# A helical minibinder against a Pseudomonas DUF3077 protein

The target is a DUF3077 domain-containing protein from Pseudomonas, possibly represented here by a single domain. Its site is largely helical, mixing alanines and larger aliphatic side chains with polar and charged ones.

Target sequence: MTTLHNCKTLGITSFARCGDGSHTLFLVNSNVPADAALEYAAMLQASVNQALLEAVEGDSVAALLWPALYLGEMAKAVIEDLAEGAKATG

Starting 74-residue minibinder: SKDELRRLARFNKRVIKFLLEIAESDVTEEEFIELLELFLEVYDDDEDDEAAQARFLRDVNRILERTRRRKRAR

Backbone model:
């Protein structure tokens, strides 16, 4: 068995800053298996990529880039929380 | 510019493929941490930093190629 199966999200990474920037709305859920979390992060990055490609082909660059930034923030938060979880078990 | 967006889209395709490969892989916990730190480093870099993107692709491929070689050596 790979040791990837021993890795899970830690549940300490927050994102979606709001208000004056001192608060965040969302927290990565704890104990999500690493393979499931990575697959979801890949799906988020695929959605970012689709938005980028549509922005290249269309006239709505700004309208597409903001959703892409939000989705990218989610993917980064998942990866960050997985890294913290892996380090905590090591 | 739209050329920068195209370049970013091509880079992101590689990122997506790496994430999926890692999820299905036999990487060790130490390799997993190395890979995640590389992803975090490139996420924090300026999107226009082509040198950082090239280093990222090279370093991730180096780690994954080690795992692929372990599988083939069986």
């Amino acid at each position: 068995m790979t040791t990837l199966h021993n890795c899970k999200t830690l549940g300490i990474t927050s994102f979606a800053r709001c208000g004056d920037g001192s608060h965040t709305l969302f927290l990565v859920n704890s104990n999500v298996p690493a393979d499931a979390a990575l697959e979801y992060a890949a799906m988020l990055q695929a959605s970012v990529n689709q938005a980028l490609l549509e922005a290249v082909e269309g006239d709505s660059v700004a309208a597409l880039l903001w959703p892409a930034l939000y989705l990218g923030e989610m993917a980064k938060a998942v990866i960050e929380d997985l890294a913290e979880g892996a380090k905590a078990t090591g | 510019s739209k050329d920068e967006l195209r370049r970013l889209a091509r880079f992101n395709k590689r990122v997506i493929k790496f994430l999926l490969e890692i999820a299905e892989s036999d990487v060790t916990e130490e390799e997993f941490i190395e890979l995640l730190e590389l992803f975090l480093e490139v996420y924090d870099d300026d999107e226009d930093d082509e040198a950082a993107q090239a280093r990222f692709l090279r370093d991730v491929n180096r780690i994954l190629e080690r795992t692929r070689r372990r599988k083939r050596a069986r």

The binder's first helix runs along the target from Val56 to Leu38, while its second covers target Lys76 to Lys87. All structures and outcomes here come from computational prediction, not from measurement. Each variant is built on the parent sequence, the best design so far, and compared with it. Edited residues always belong to the binder.

## Arg6→Lys/Ala9→Pro

In the first helix, Arg6 rests on target Val56 and Ala9 on target Leu53. Computed binding goes down sharply with these edits. Pro9 still meets target Leu53, but Lys6 only grazes target Val56, whose backbone loses a hydrogen bond from binder Lys2. Proline lacks an amide hydrogen and probably disturbs the helix.

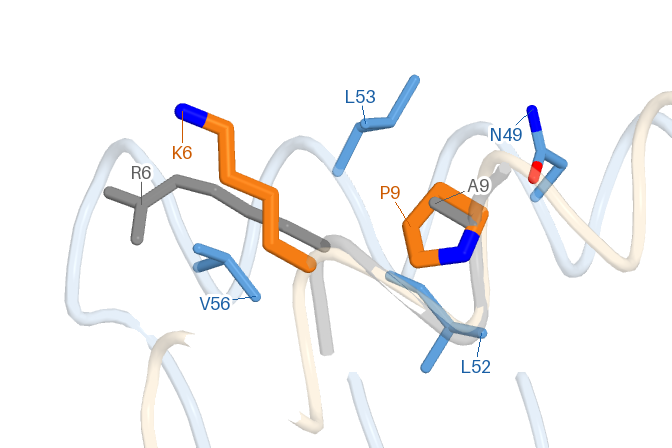
Ala9→Pro and Arg6→Lys near target Leu53 and Val56, with old side chains gray, new ones orange and target residues blue. Throughout, dashed lines are the polar contacts of just the one model drawn; the text follows the consensus of the predictions, so the two can differ.

## Val15→Ile/Ile16→Ala

Val15 has no stable target contact, whereas Ile16 lies against target Gln45 and Ala46. The pair is predicted to boost binding and is carried forward. Ile15 reaches target Gln45, and Ala16 keeps both partners. Binder Asn12 gains a hydrogen bond to target Gln45 and contact with target Val48, while binder Ala9 replaces Leu8 against target Leu52. Shifting bulk from position 16 to 15 may let the helix settle closer.

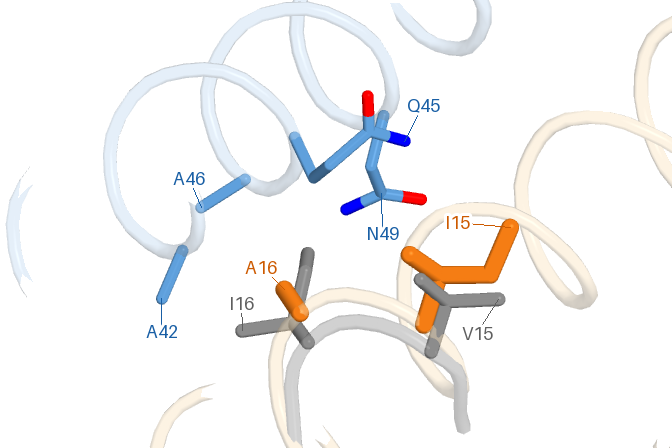
Val15→Ile and Ile16→Ala beside target Ala42, Gln45, Ala46 and Asn49.

## Lys13→Ser/Leu40→Ile

Lys13 touches target Asn49, and Leu40, in the second helix, covers target Ile79 and Glu80. This variant is inferior by the score. Ser13 hardly reaches its partner, Ile40 loses target Ile79, and binder Asp44 comes close to target Glu80. Thinner packing and repulsion between the two acids could both contribute.

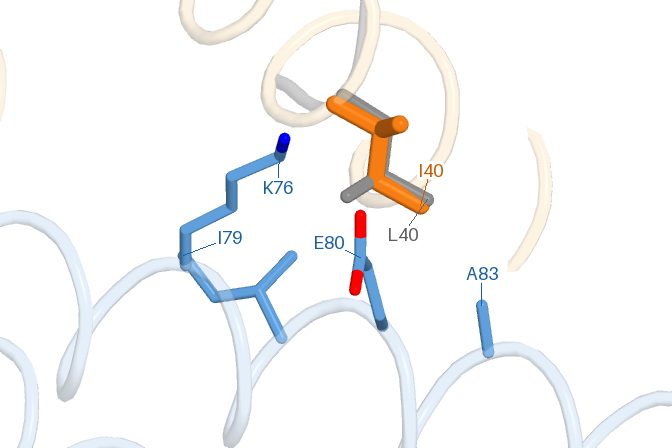
Leu40→Ile among target Lys76, Ile79, Glu80 and Ala83.

## Asn12→His/Val27→Ala

Asn12 hydrogen-bonds to target Gln45 and contacts target Val48 and Asn49; in the loop, the Val27 backbone bonds to target Thr3. Computed binding goes up, and both edits enter the parent sequence. His12 preserves the asparagine's contacts, and Ala27 pairs backbone to backbone with target Leu4. The binder's Ala9 backbone now bonds to target Asn49, and binder Leu19 and Phe32 reach target Ile79 and Leu82, respectively. Both helices appear better seated, though neither edit can be credited alone.

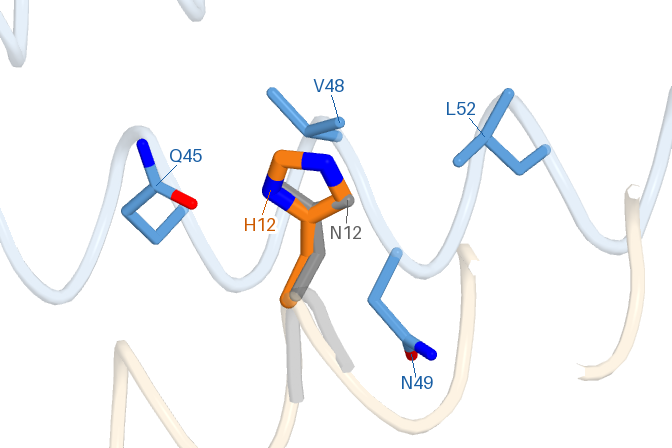
Asn12→His near target Gln45, Val48, Asn49 and Leu52.

## Ala9→Glu/Asp26→Pro

Ala9 nestles against target Leu52 and Leu53, while Asp26 skims target Thr3. The edits are expected to hurt binding badly. Glu9 adds a hydrogen bond to target Asn49, but placing a carboxylate against leucines is probably costly. Pro26 remains marginal and may strain the loop, where binder Ser25 loses its backbone bond to target His5.

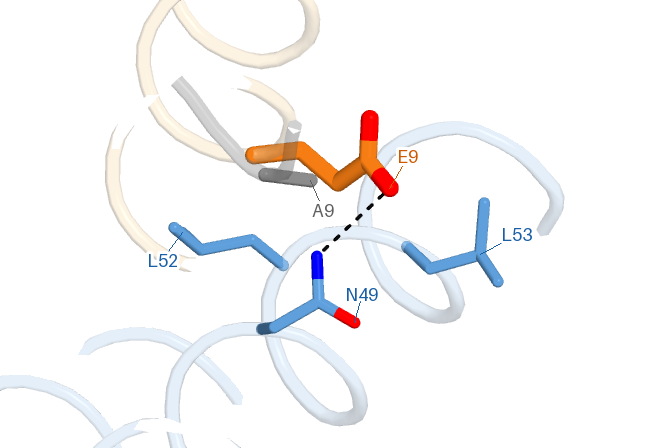
Ala9→Glu beside target Asn49, Leu52 and Leu53.

## Arg10→Lys/Glu29→Asp

Arg10 only brushes target Asn49. Glu29 pairs backbones with target Thr2, touches target Cys7, and hydrogen-bonds to target Thr89 and the Gly90 backbone. The variant is predicted to be deleterious. Lys10 stays peripheral, but Asp29 retains just a faint contact with target Thr2, and the binder's loop loses its bonds to target Leu4 and His5. Aspartate, one methylene shorter, seems unable to bridge the target's two ends.

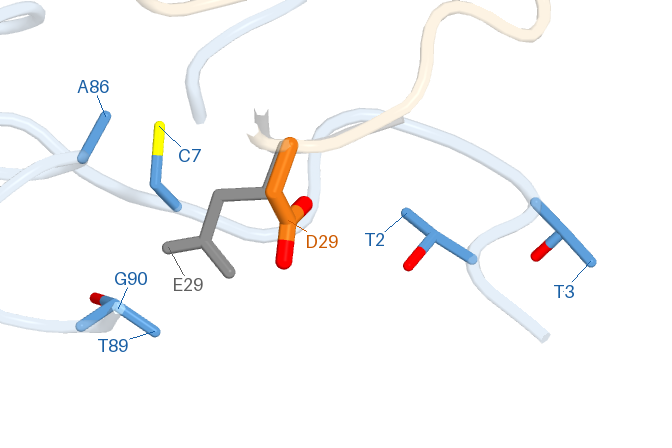
Glu29→Asp with target Thr2, Cys7, Thr89 and Gly90.

## Glu29→Gln/Phe32→Leu

Glu29 links the target's termini, and Phe32 sits among target Leu4, Cys7, Ala34, Leu38, Leu82 and Ala86. The predicted effect is neutral, so the parent sequence stands. Gln29 holds target Thr2 and Cys7 and bonds to the target's Ala86 backbone, suggesting that reach matters more than charge. Leu32 keeps only target Leu4 and Cys7; the contacts do not explain why this loss is tolerated.

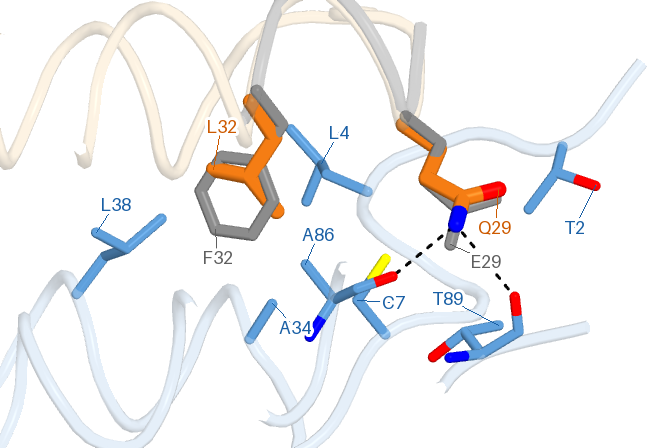
Glu29→Gln and Phe32→Leu amid target Thr2, Leu4, Cys7, Leu38 and Ala86.

## Leu36→Tyr/Glu37→Leu

Leu36 presses against target Leu82 and Ala83, and Glu37 forms a salt bridge with target Lys87. Replacing them is predicted to diminish binding greatly. Tyr36 trades target Leu82 for Ile79 and Glu80, Leu37 finds no lasting partner, and binder Phe32 loses target Cys7, Ala34 and Ala86. The bulky ring may displace the helix, compounding the loss of the ion pair.

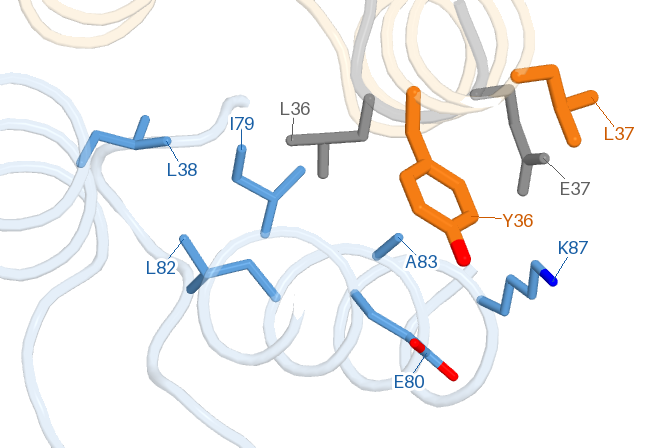
Leu36→Tyr and Glu37→Leu near target Ile79, Leu82, Ala83 and Lys87.

## Ile22→Val/Leu36→Lys

Ile22 leans on target Leu38, and Leu36 on target Leu82 and Ala83. By the score, this variant is far inferior. Val22 scarcely meets the target, Lys36 exchanges target Leu82 for Ile79, and binder Glu29 loses its bond to target Thr89. A charge on this nonpolar patch probably pays a penalty for shedding water.

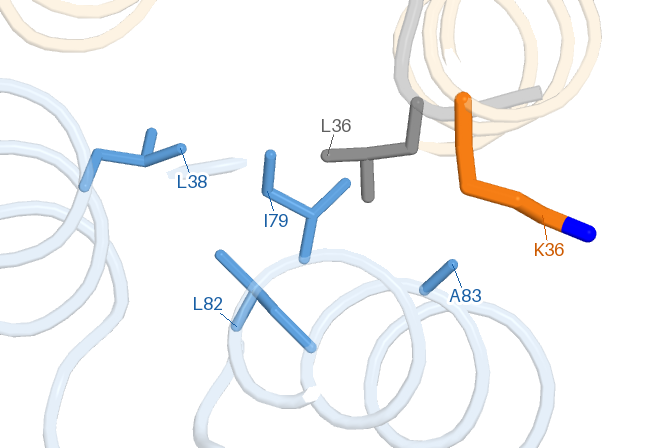
Leu36→Lys among target Leu38, Ile79, Leu82 and Ala83.

## Ile22→Phe/Ala27→Pro

Ile22 contacts target Leu38, while Ala27 shares a backbone hydrogen bond with target Leu4. Computed binding goes down. Phe22 keeps the same partner, and Pro27 touches target Leu4 but bonds to target Thr2 instead. Binder Ala16, Leu19 and Leu20 lose target Ala42, Ile79 and Glu39, respectively, suggesting a poorer seat for the first helix despite some new contacts.

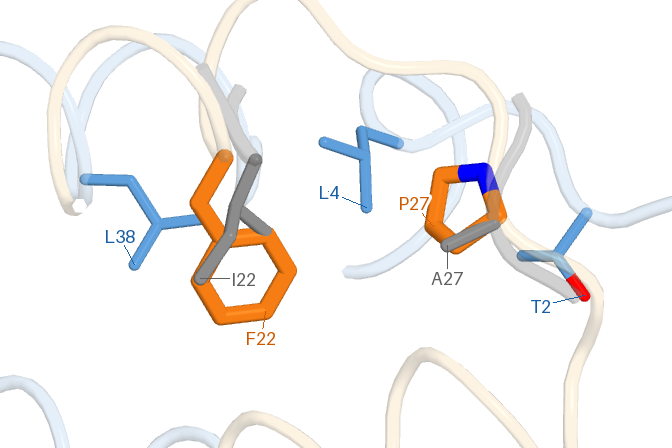
Ile22→Phe and Ala27→Pro beside target Thr2, Leu4 and Leu38.

## Leu20→Met/Leu36→Pro

Leu20 lies on target Glu39 and Ala42, and Leu36 on target Leu82 and Ala83. The combination is predicted to be strongly deleterious. The binder cannot be placed reliably, so its contacts are unknown. Proline within the second helix is the likelier cause, although the methionine's effect is not isolated.

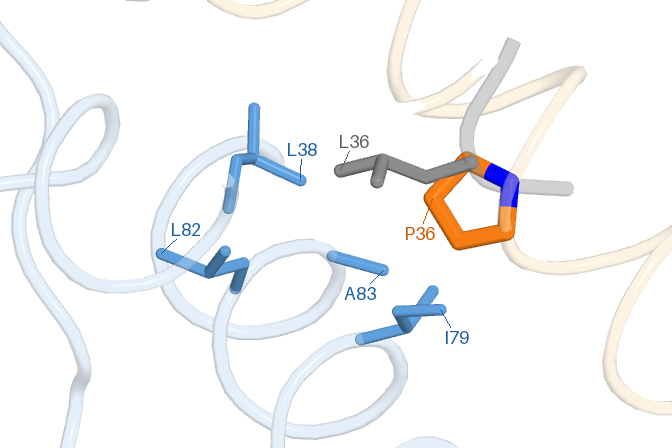
Leu36→Pro with target Leu38, Ile79, Leu82 and Ala83.

## Leu19→Ala/Ile33→Phe

Leu19 spans target Ala41, Ala42 and Ile79; Ile33 meets target Ala86 and Lys87. These edits are expected to hurt binding severely. Ala19 touches target Leu38 and Ala42 but falls short of Ile79, plausibly leaving a cavity. Phe33 adds target Ala83 yet may crowd its neighbors, since binder Phe32 loses target Ala86 and binder Glu37 loses its salt bridge.

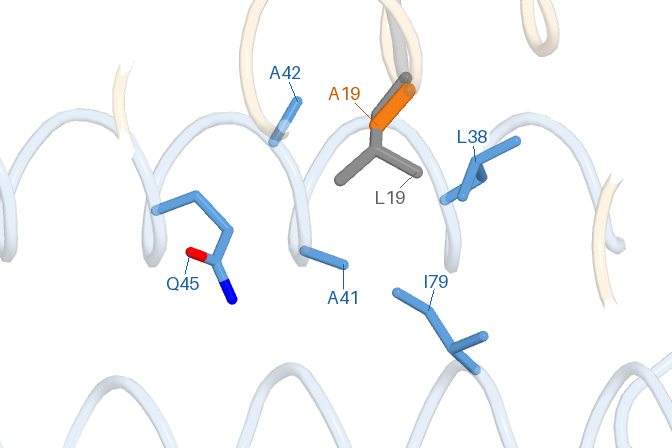
Leu19→Ala near target Leu38, Ala41, Ala42 and Ile79.

## Leu19→Phe/Glu37→Asp

Leu19 again starts against target Ala41, Ala42 and Ile79, with Glu37 paired to target Lys87. Computed binding is essentially unchanged, and neither edit is kept. Phe19 adds target Leu38 and Gln45, and Asp37 preserves the salt bridge. The ring's gains may be offset as binder Phe32 and Phe39 lose target Leu82 and Ile79, respectively.

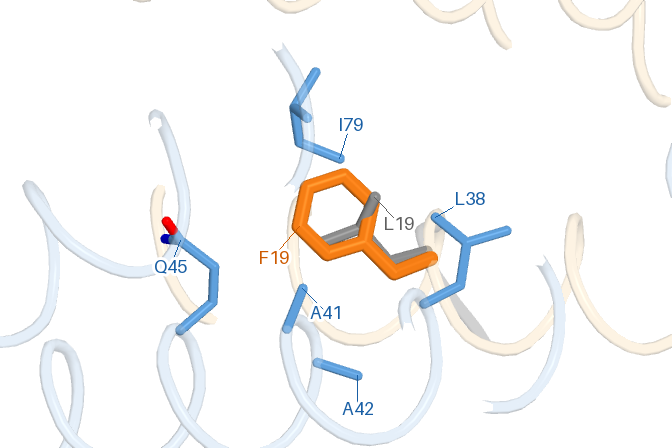
Leu19→Phe amid target Leu38, Ala41, Ala42, Gln45 and Ile79.

## Leu36→Pro/Leu40→Gly

These leucines, one turn apart, together cover target Ile79, Glu80, Leu82 and Ala83. Computed binding drops steeply, and no dependable arrangement of the complex emerges. Proline and glycine both disfavor helices, so the edits probably undermine the second helix while stripping away its nonpolar surface.

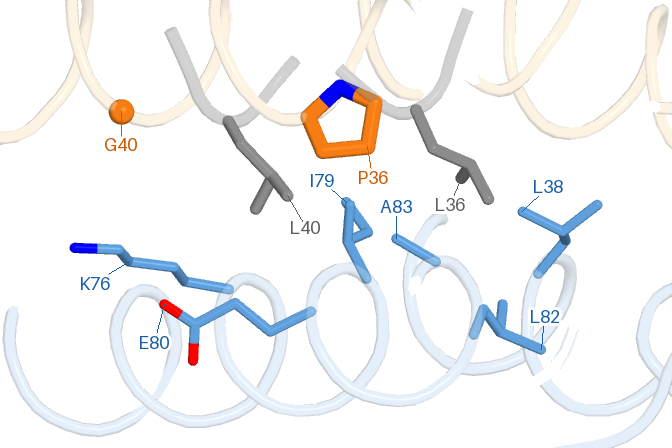
Leu36→Pro and Leu40→Gly, laid onto the parent sequence's pose, near target Ile79, Glu80, Leu82 and Ala83.

## Ala9→Ile/Glu29→Val

Ala9 faces target Leu52 and Leu53, and Glu29 joins target Thr2 and Cys7 to Thr89 and Gly90. The pair is predicted to diminish binding. Ile9 adds target Val56, but binder His12 loses its bond to target Gln45, perhaps because extra bulk lifts the helix. Val29 holds the target's N-terminal segment but has no polar side chain for bonding to the C-terminal end.

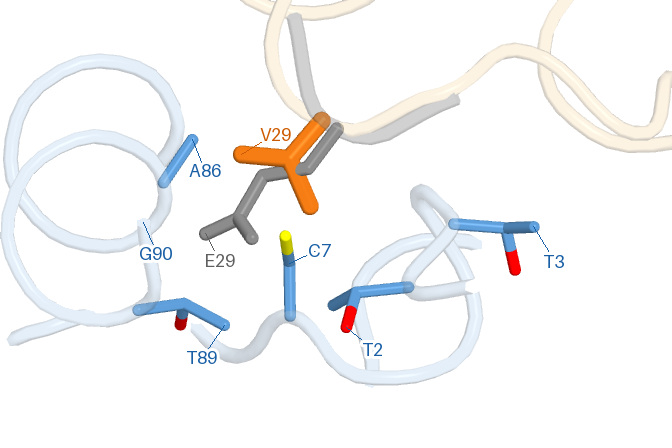
Glu29→Val beside target Thr2, Thr3, Cys7, Thr89 and Gly90.

## Leu20→Phe/Glu29→Asp

Leu20 rests on target Glu39 and Ala42, while Glu29 engages both target termini. The variant is markedly inferior by the score. Phe20 adds target Met43, but Asp29 merely grazes target Cys7, and binder Ala9 and Ser25 lose their backbone bonds to the target. The decline exceeds that of Arg10→Lys/Glu29→Asp, hinting that the ring adds a cost to that of the shortened acid.

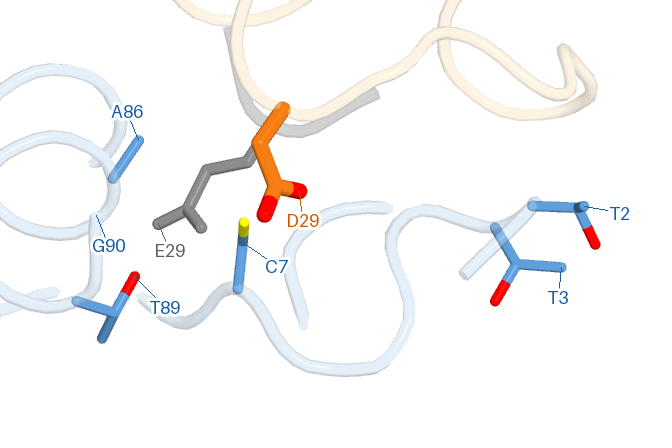
Glu29→Asp near target Thr2, Cys7, Ala86, Thr89 and Gly90.

## The resulting design and the target's preferences

The best design carries Asn12→His/Val15→Ile/Ile16→Ala/Val27→Ala and is far superior to the start in predicted binding, with a confidently modelled interface.

Final sequence: SKDELRRLARFHKRIAKFLLEIAESDATEEEFIELLELFLEVYDDDEDDEAAQARFLRDVNRILERTRRRKRAR

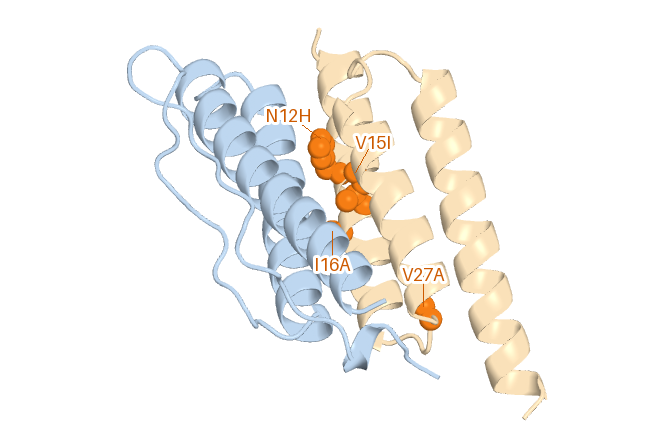
The whole final complex, with the target pale blue, the binder pale orange and side chains that differ from the start as orange spheres.

In the binder's first helix, the predictions favor a close fit over sheer bulk: small Ala9 against target Leu52 and Leu53, and Ile15 paired with Ala16 around target Gln45. Binder position 19 appears to need a hydrophobic side chain long enough to reach target Ile79, either leucine or phenylalanine. Binder His12, bonded to target Gln45, is favored together with Ala27, whose backbone ties the loop to target Leu4.

In the second helix, they favor a long polar side chain at position 29, glutamate or glutamine, to span the target's ends. Beyond it they favor phenylalanine or leucine at 32, leucines at 36 and 40 against target Ile79 to Ala83, and an acid at 37 for target Lys87.

Because the edits come in pairs, single-position preferences remain inferences. With that limit, the predictions argue against proline in the contacting helices or loop, charge or bulk at binder positions 9 and 36, and short side chains at 19 and 29.